The target was an SRPBCC family protein from Chloroflexota.

Target sequence: MPTVEYRIEINRPLIEVFRMATDYDNLSDWQPDTTAVNMISADPIRPGTMLTIERRFMGRRTVVNVDIVDFQRNKLVEWRGAHGGFRYHRVTEFSSGGGSTVIVDKLNVNVGWIRFWYAPFVSAALKSQVSKEWENLKQRLESGAGMRG

Starting minibinder sequence: SRPLSEEDEARLESLQARAYEAGKAGDPGSTEEIIDLLEQIRDIYADAADGNDENAFEKDFNQAMIDKFRAQ

Folding the sequences together gives this model.
């Protein structure tokens, strides 16, 4: 079972970083492979919130069904997701680092026993995608005045 | 959907084990070997893809992996 862990520090306040990172309707602003998000509810995000995320993965358009398992404001987001035979479990932790924000993102992917041999390739692709997405968020937030314009 | 033959399944198992080990090693020198293994796997699924959506998916997924390795 592949596991991806990524740690990043963003030189912006925790409240600002968490808000942008969990603004699911606008994920495509910093996630180029995310093409659409459909929130099942317009209410505040909470455990039990369901949504779908349409994204490009391995050259294919996929729709990931996402279930929010835990949502702690300015601290933690946990979700489980699925598409096809792939299952995902992601925990993203946020903390303050002396005026900045530290994010630790852990993604587990279960590719199934039949497709076990895909594991190193899926893990590598997801690590690249996850790191690129967080680095895009960092750049966007740290350069905000010019980019938000 | 049409199942792969027993011979195809045995060949896939061998190729997939080799691809797994090469991919797990992560050695840049293994890129050419990985592409070759993935191409053989893709071709087995391609030969069995007519009228079989599952085998067509496996063909396409392997092609996507090949493309990523070639783009590196």

All structures and binding outcomes here were predicted by a computer model, not measured.

The first round made Lys24Arg/Leu38Ile in the binder, and predicted affinity stayed about level. On helix 1, arginine only grazed the target's Pro120, as lysine had. On helix 2, residue 38 traded the target's Trp117 for Phe121, plausibly an even exchange of hydrophobic contacts. The starting design remained the template, the best design so far and the basis for further mutations.

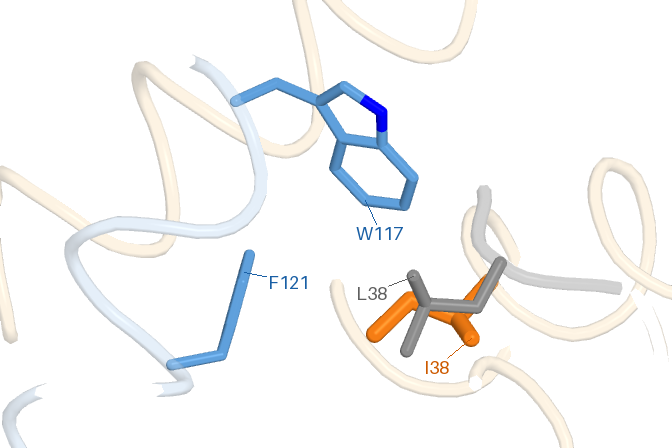
Leu38Ile beside target Trp117 and Phe121, with the old side chain in gray, the new one in orange and target residues in blue. In every panel, a dashed line is a polar contact in that particular model; a bond that most other predictions lack is treated as absent in the text.

With Gly23Lys/Phe61Tyr, computed binding went down sharply. Gly23 had sat at the edge of the target's Pro120 and Phe121, while Phe61, on helix 3, had nestled among the target's Phe57, Met58, Phe86, Tyr118 and Val122. The model could not place the variant reliably, so crowding by the long lysine or a poorly accommodated tyrosine hydroxyl could only be suspected.

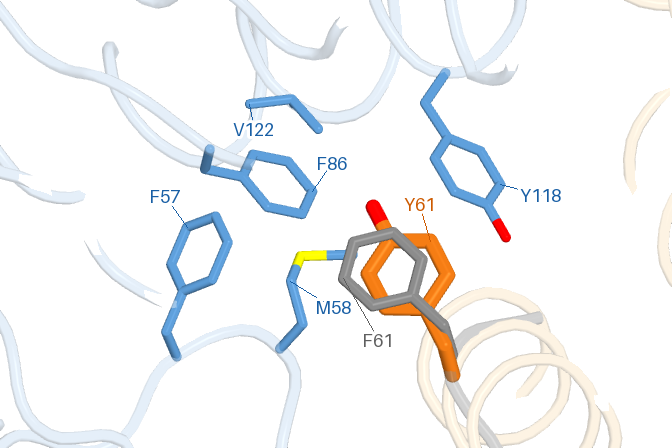
Phe61Tyr, overlaid on the earlier pose, among target Phe57, Met58, Phe86, Tyr118 and Val122.

Glu21Arg/Gly23Gln/Asn62His/Phe69Leu gave a large predicted loss and no dependable pose. Glu21 had lacked a steady partner, but Asn62 had rested against the target's Trp117 and hydrogen-bonded to its Tyr118, and Phe69 had met its Phe121. Disturbing those contacts, or again enlarging binder residue 23, could have been responsible.

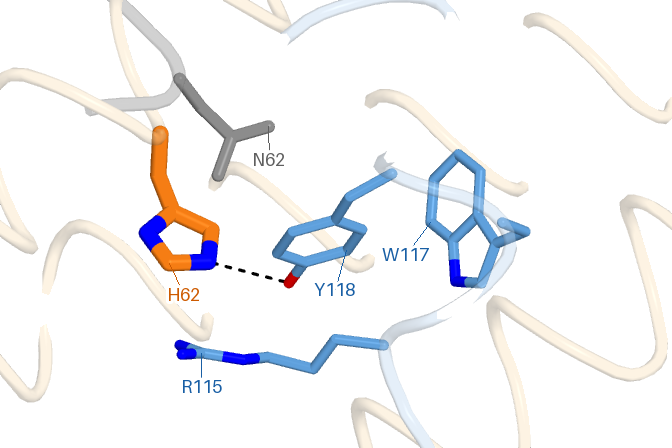
Asn62His near target Arg115, Trp117 and Tyr118.

Round four tried Gln16Ser/Leu38Arg/Phe57Gln/Ala64Glu, and predicted affinity fell. The binder adopted a different pose. Its residues 16 and 38 left the target's Trp117, the serine hydrogen-bonding to target Asn65 and the arginine forming a salt bridge with target Asp67. Binder residue 57 lost the target's Arg60 and Arg115, and residue 64 lost its Met58. The new polar pairs apparently did not repay the lost packing.

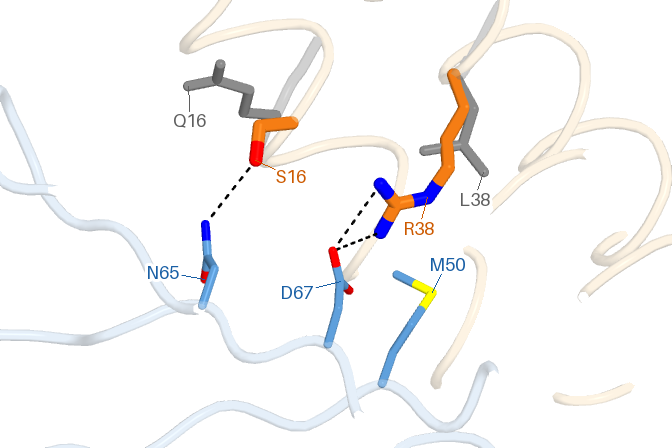
Leu38Arg and Gln16Ser with target Met50, Asn65 and Asp67, the old binder superimposed on the new pose.

Leu38Val/Ala64Pro made the design much less likely to bind, by the model, and left its placement uncertain. Valine may have been too short to reach the target's Trp117 as leucine had. Proline, which lacks a backbone amide hydrogen, may have distorted helix 3 where alanine had touched the target's Met58.

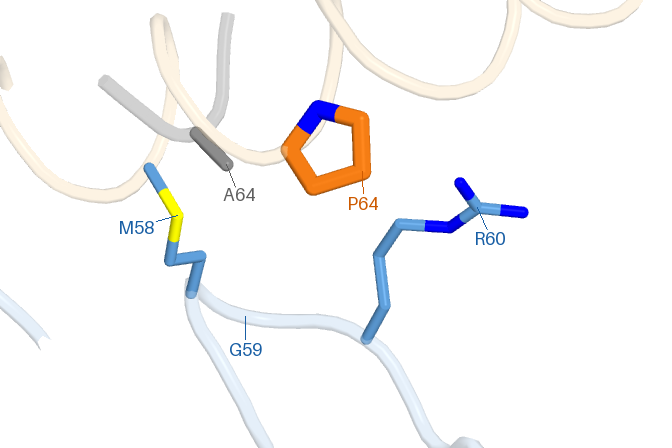
Ala64Pro next to target Met58, Gly59 and Arg60.

Next came Lys24Val/Phe57Trp/Phe61Leu/Lys68Glu, and computed binding went down. Val24 sat more firmly on the target's Pro120, and Trp57 extended to its Gly84 and Phe86. However, Leu61 no longer reached the target's Phe57 or Val122, and Glu68 gave up its Met58 and Ala125 for a faint touch on Ser128. Added contacts in one place did not guarantee a better design overall.

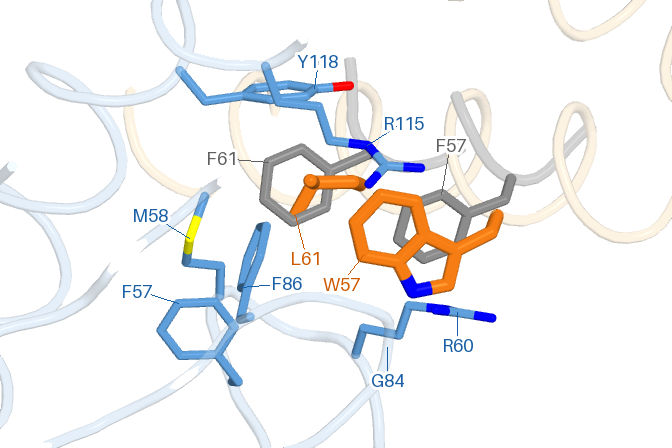
Phe61Leu and Phe57Trp amid target Phe57, Met58, Arg60, Gly84, Phe86, Arg115 and Tyr118.

Round seven made Gly23Ala/Glu58Asp, and predicted affinity rose. Alanine settled against the target's Pro120 and Phe121, which glycine had only skimmed. The shorter Asp58 kept glutamate's salt bridge to target Arg115 and hydrogen bond to target Tyr118. Elsewhere, the binder's Lys24 and Leu38 gained packing against Pro120 and Phe121 respectively, and its Glu54 formed a salt bridge with Arg115. A methyl group could both fill a small gap and steady the helix, although neither mutation was tested alone. Both entered the template.

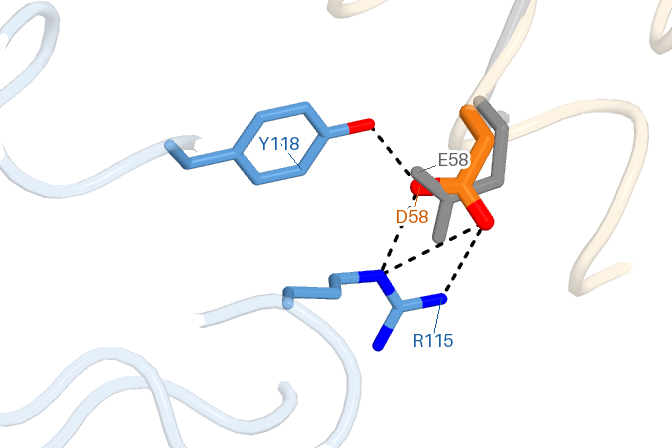
Glu58Asp with target Arg115 and Tyr118.

Asp58Glu/Phe61Leu brought a steep predicted loss, with no trustworthy pose. Glutamate had already bridged to the target's Arg115 in the starting design, so its return was not an obvious mismatch. Leucine may have fitted the hydrophobic patch around target Phe86 less well than phenylalanine, but the two effects could not be separated.

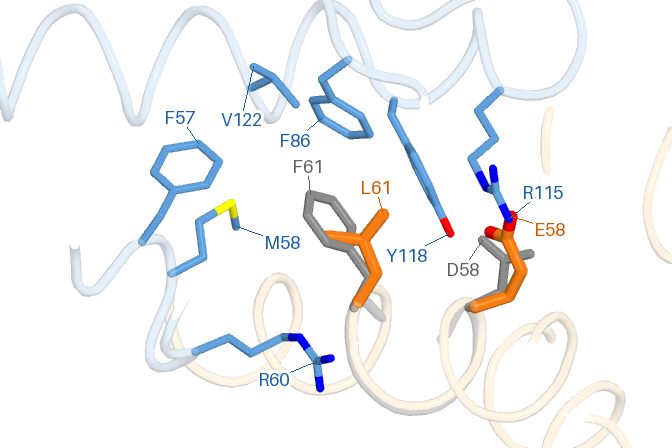
Phe61Leu and Asp58Glu, mapped onto the earlier pose, near target Met58, Phe86, Arg115 and Tyr118.

After Gln16Phe/Tyr20Val, computed binding went far down, and the model found no convincing arrangement. Gln16 had leaned on the target's Trp117, while Tyr20 had spanned its Phe116, Trp117 and Pro120. A small, branched valine probably could not cover that surface, and a rigid ring at binder position 16 may have crowded the tryptophan.

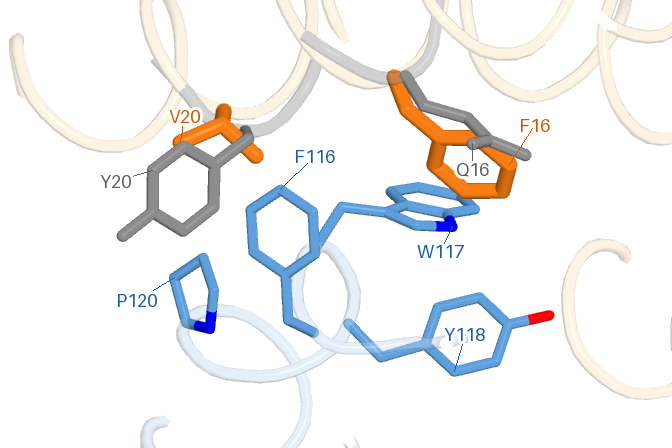
Tyr20Val and Gln16Phe, overlaid on the earlier pose, beside target Phe116, Trp117, Tyr118 and Pro120.

Round ten combined Gln16Lys/Ala19Tyr/Glu54Gln/Asn62Tyr, and predicted affinity fell heavily. The binder's Gln16, Ala19 and Asn62 had all lined the space around target Trp117, so two tyrosines may have overfilled it. Neutral Gln54 also could not keep the salt bridge to target Arg115. Without a reliable pose, the cause stayed uncertain.

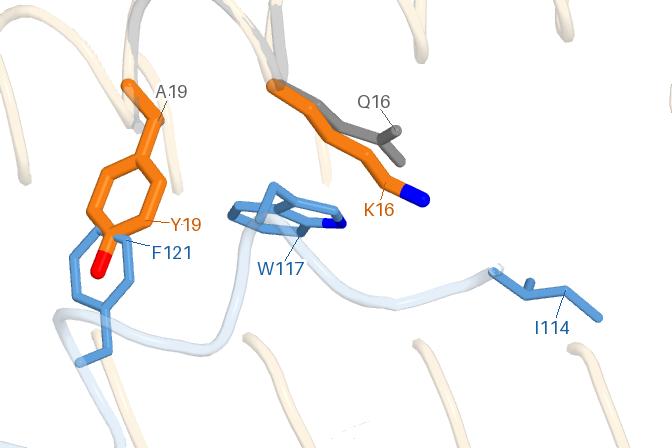
Ala19Tyr and Gln16Lys, placed on the earlier pose, with target Ile114, Trp117 and Phe121.

Asp60Gln/Ala64Leu left the design far less likely to bind, by the model. Removing the charge at binder position 60 broke its salt bridge to target Arg60, and leucine, despite its size, made less contact with target Met58 than alanine had. The binder's Lys24, Phe61 and Met65 also lost the target's Pro120, Phe57 and Met58 respectively, suggesting a wider loosening.

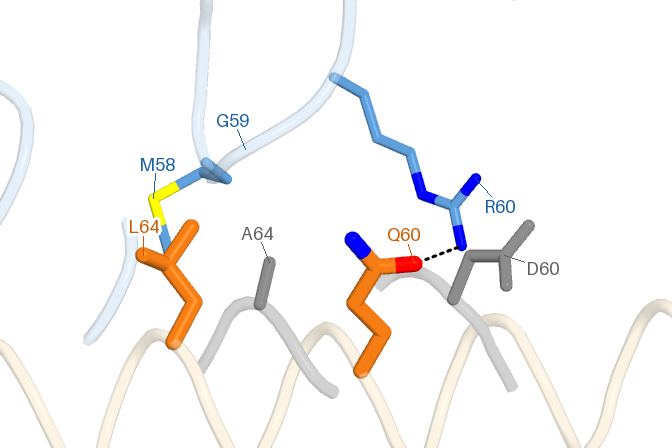
Ala64Leu and Asp60Gln alongside target Met58, Gly59 and Arg60.

For Asp58Glu/Asn62Leu, the predicted loss was large. Glu58 held on to the target's Arg115 and Tyr118. Leu62 still lay against target Trp117 but, having no side-chain amide, lost the hydrogen bond to Tyr118. That bond may have helped align the binder, whose Lys24, Glu54 and Phe61 also let go of the target's Pro120, Arg115 and Phe57 respectively.

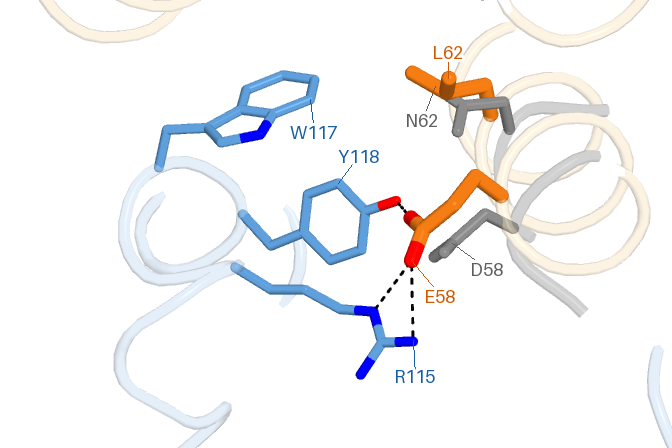
Asp58Glu and Asn62Leu facing target Arg115, Trp117 and Tyr118.

Round thirteen introduced Phe61Tyr/Lys68Met, and computed binding was essentially unchanged. Tyrosine kept the target's Met58, Phe86 and Tyr118, and picked up Arg60 in place of Phe57 and Val122. Methionine met target Ala125 just as lysine had. The hydroxyl could evidently be accommodated in this setting, but neither mutation was kept.

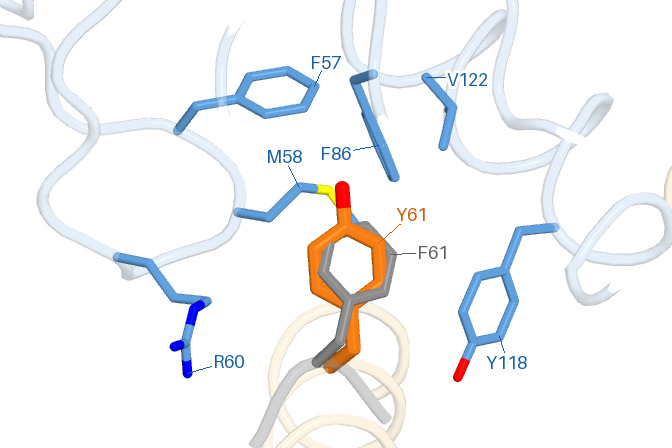
Phe61Tyr surrounded by target Phe57, Met58, Arg60, Phe86, Tyr118 and Val122.

With Lys24Arg/Phe61Tyr, predicted affinity fell sharply and no credible pose emerged. Lys24 had rested on target Pro120 and Phe61 in the patch around target Phe86, yet each mutation had already appeared in a neutral round. The contacts did not explain this result, which suggested that tolerance depended on the surrounding sequence.

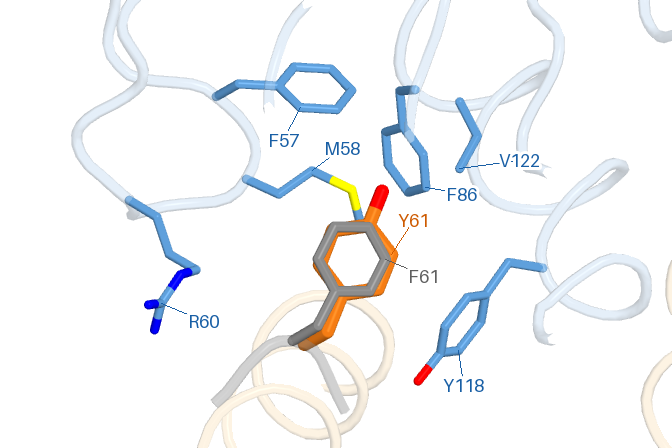
Phe61Tyr with target Phe57, Met58, Arg60, Phe86, Tyr118 and Val122.

Leu38Phe/Phe57Met/Asp58Glu/Asn62Gln sent computed binding steeply down and left the pose unresolved. Leu38 had touched the target's Trp117 and Phe121, where a ring may have been too bulky. The other three binder residues had between them engaged target Arg115, Trp117 and Tyr118. Glutamine retained asparagine's amide, but its extra carbon could have misplaced the hydrogen bond.

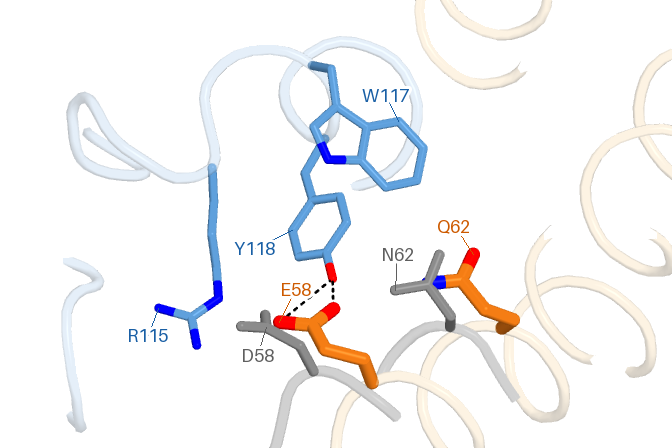
Asp58Glu and Asn62Gln near target Arg115, Trp117 and Tyr118.

Round sixteen made Asp8Glu/Phe61Met/Lys68Phe/Ala71Ser, for a predicted gain. Phe68 lay across the target's Ala124, Ala125 and Ser128, where lysine had reached only Ala125, and a flat ring plausibly suited this helical stretch of small side chains. Met61 kept only target Met58 and Tyr118, showing that an aromatic residue was not essential there. Glu8 and Ser71 had no stable contact with the target. No mutation could be credited alone, and all four joined the template.

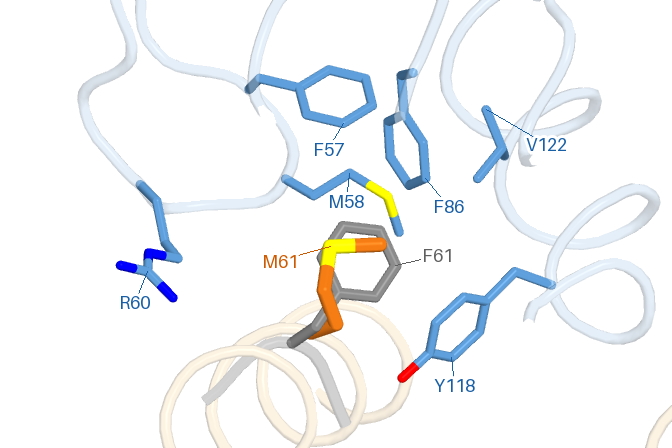
Phe61Met among target Phe57, Met58, Arg60, Phe86, Tyr118 and Val122.

Lys59Ala/Phe69Val made the design more likely to bind, by the model. Binder residue 59 had no steady partner before or after, valine kept phenylalanine's contact with target Phe121, and the binder's Ala64 lost target Met58. These contacts offered no clear reason for the gain. Both mutations were kept.

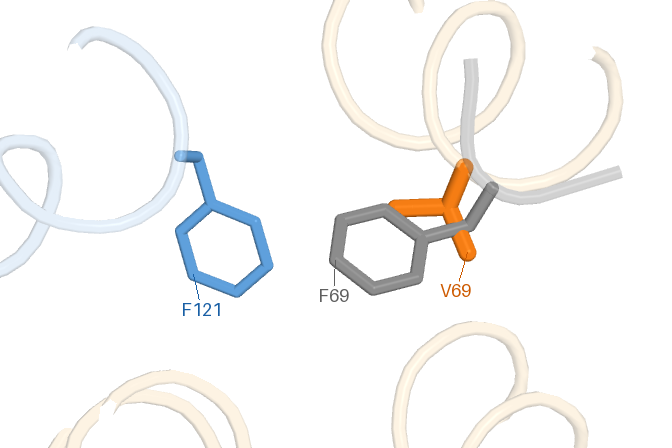
Phe69Val beside target Phe121.

That design was the best overall, with a confidently modelled interface and predicted binding far above that of the start. It carried Asp8Glu/Gly23Ala/Glu58Asp/Lys59Ala/Phe61Met/Lys68Phe/Phe69Val/Ala71Ser.

Final sequence: SRPLSEEEEARLESLQARAYEAAKAGDPGSTEEIIDLLEQIRDIYADAADGNDENAFDADMNQAMIDFVRSQ

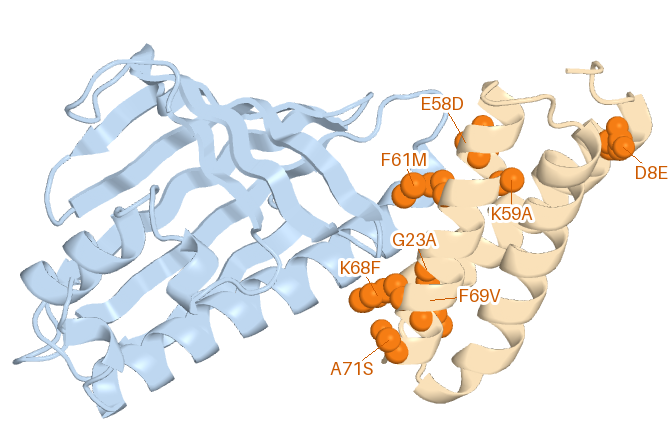
The whole final complex, with the target in pale blue, the binder in pale orange and side chains that differ from the start as orange spheres.

The predictions favored a binder that wrapped the target's helical Trp117, Tyr118, Pro120 and Phe121 in closely fitting, mostly nonpolar side chains. The binder's Gln16, Ala19, Tyr20, Leu38, Ile41, Asn62 and Met65 enclosed Trp117, while Ala23, Ile34 and Val69 helped cover Phe121. The preferred pattern had small residues at binder positions 19, 23 and 64, aromatic rings at 20 and 68, a medium aliphatic chain at 38, and methionine or phenylalanine at 61, facing target Phe86 and Tyr118.

Around that core, the model favored acidic partners for the target's arginines: binder Asp58 for Arg115, and binder Asp60 and Asp67 for Arg60. The binder's Asp58 and Asn62 also supplied hydrogen bonds to target Tyr118. Because mutations always came in groups, the warnings were tentative, but the predictions argued against replacing the binder's Asn62, shrinking Tyr20, neutralizing Asp60, putting a charge at 38 or a proline at 64, and adding large side chains at 19, 23 or 64.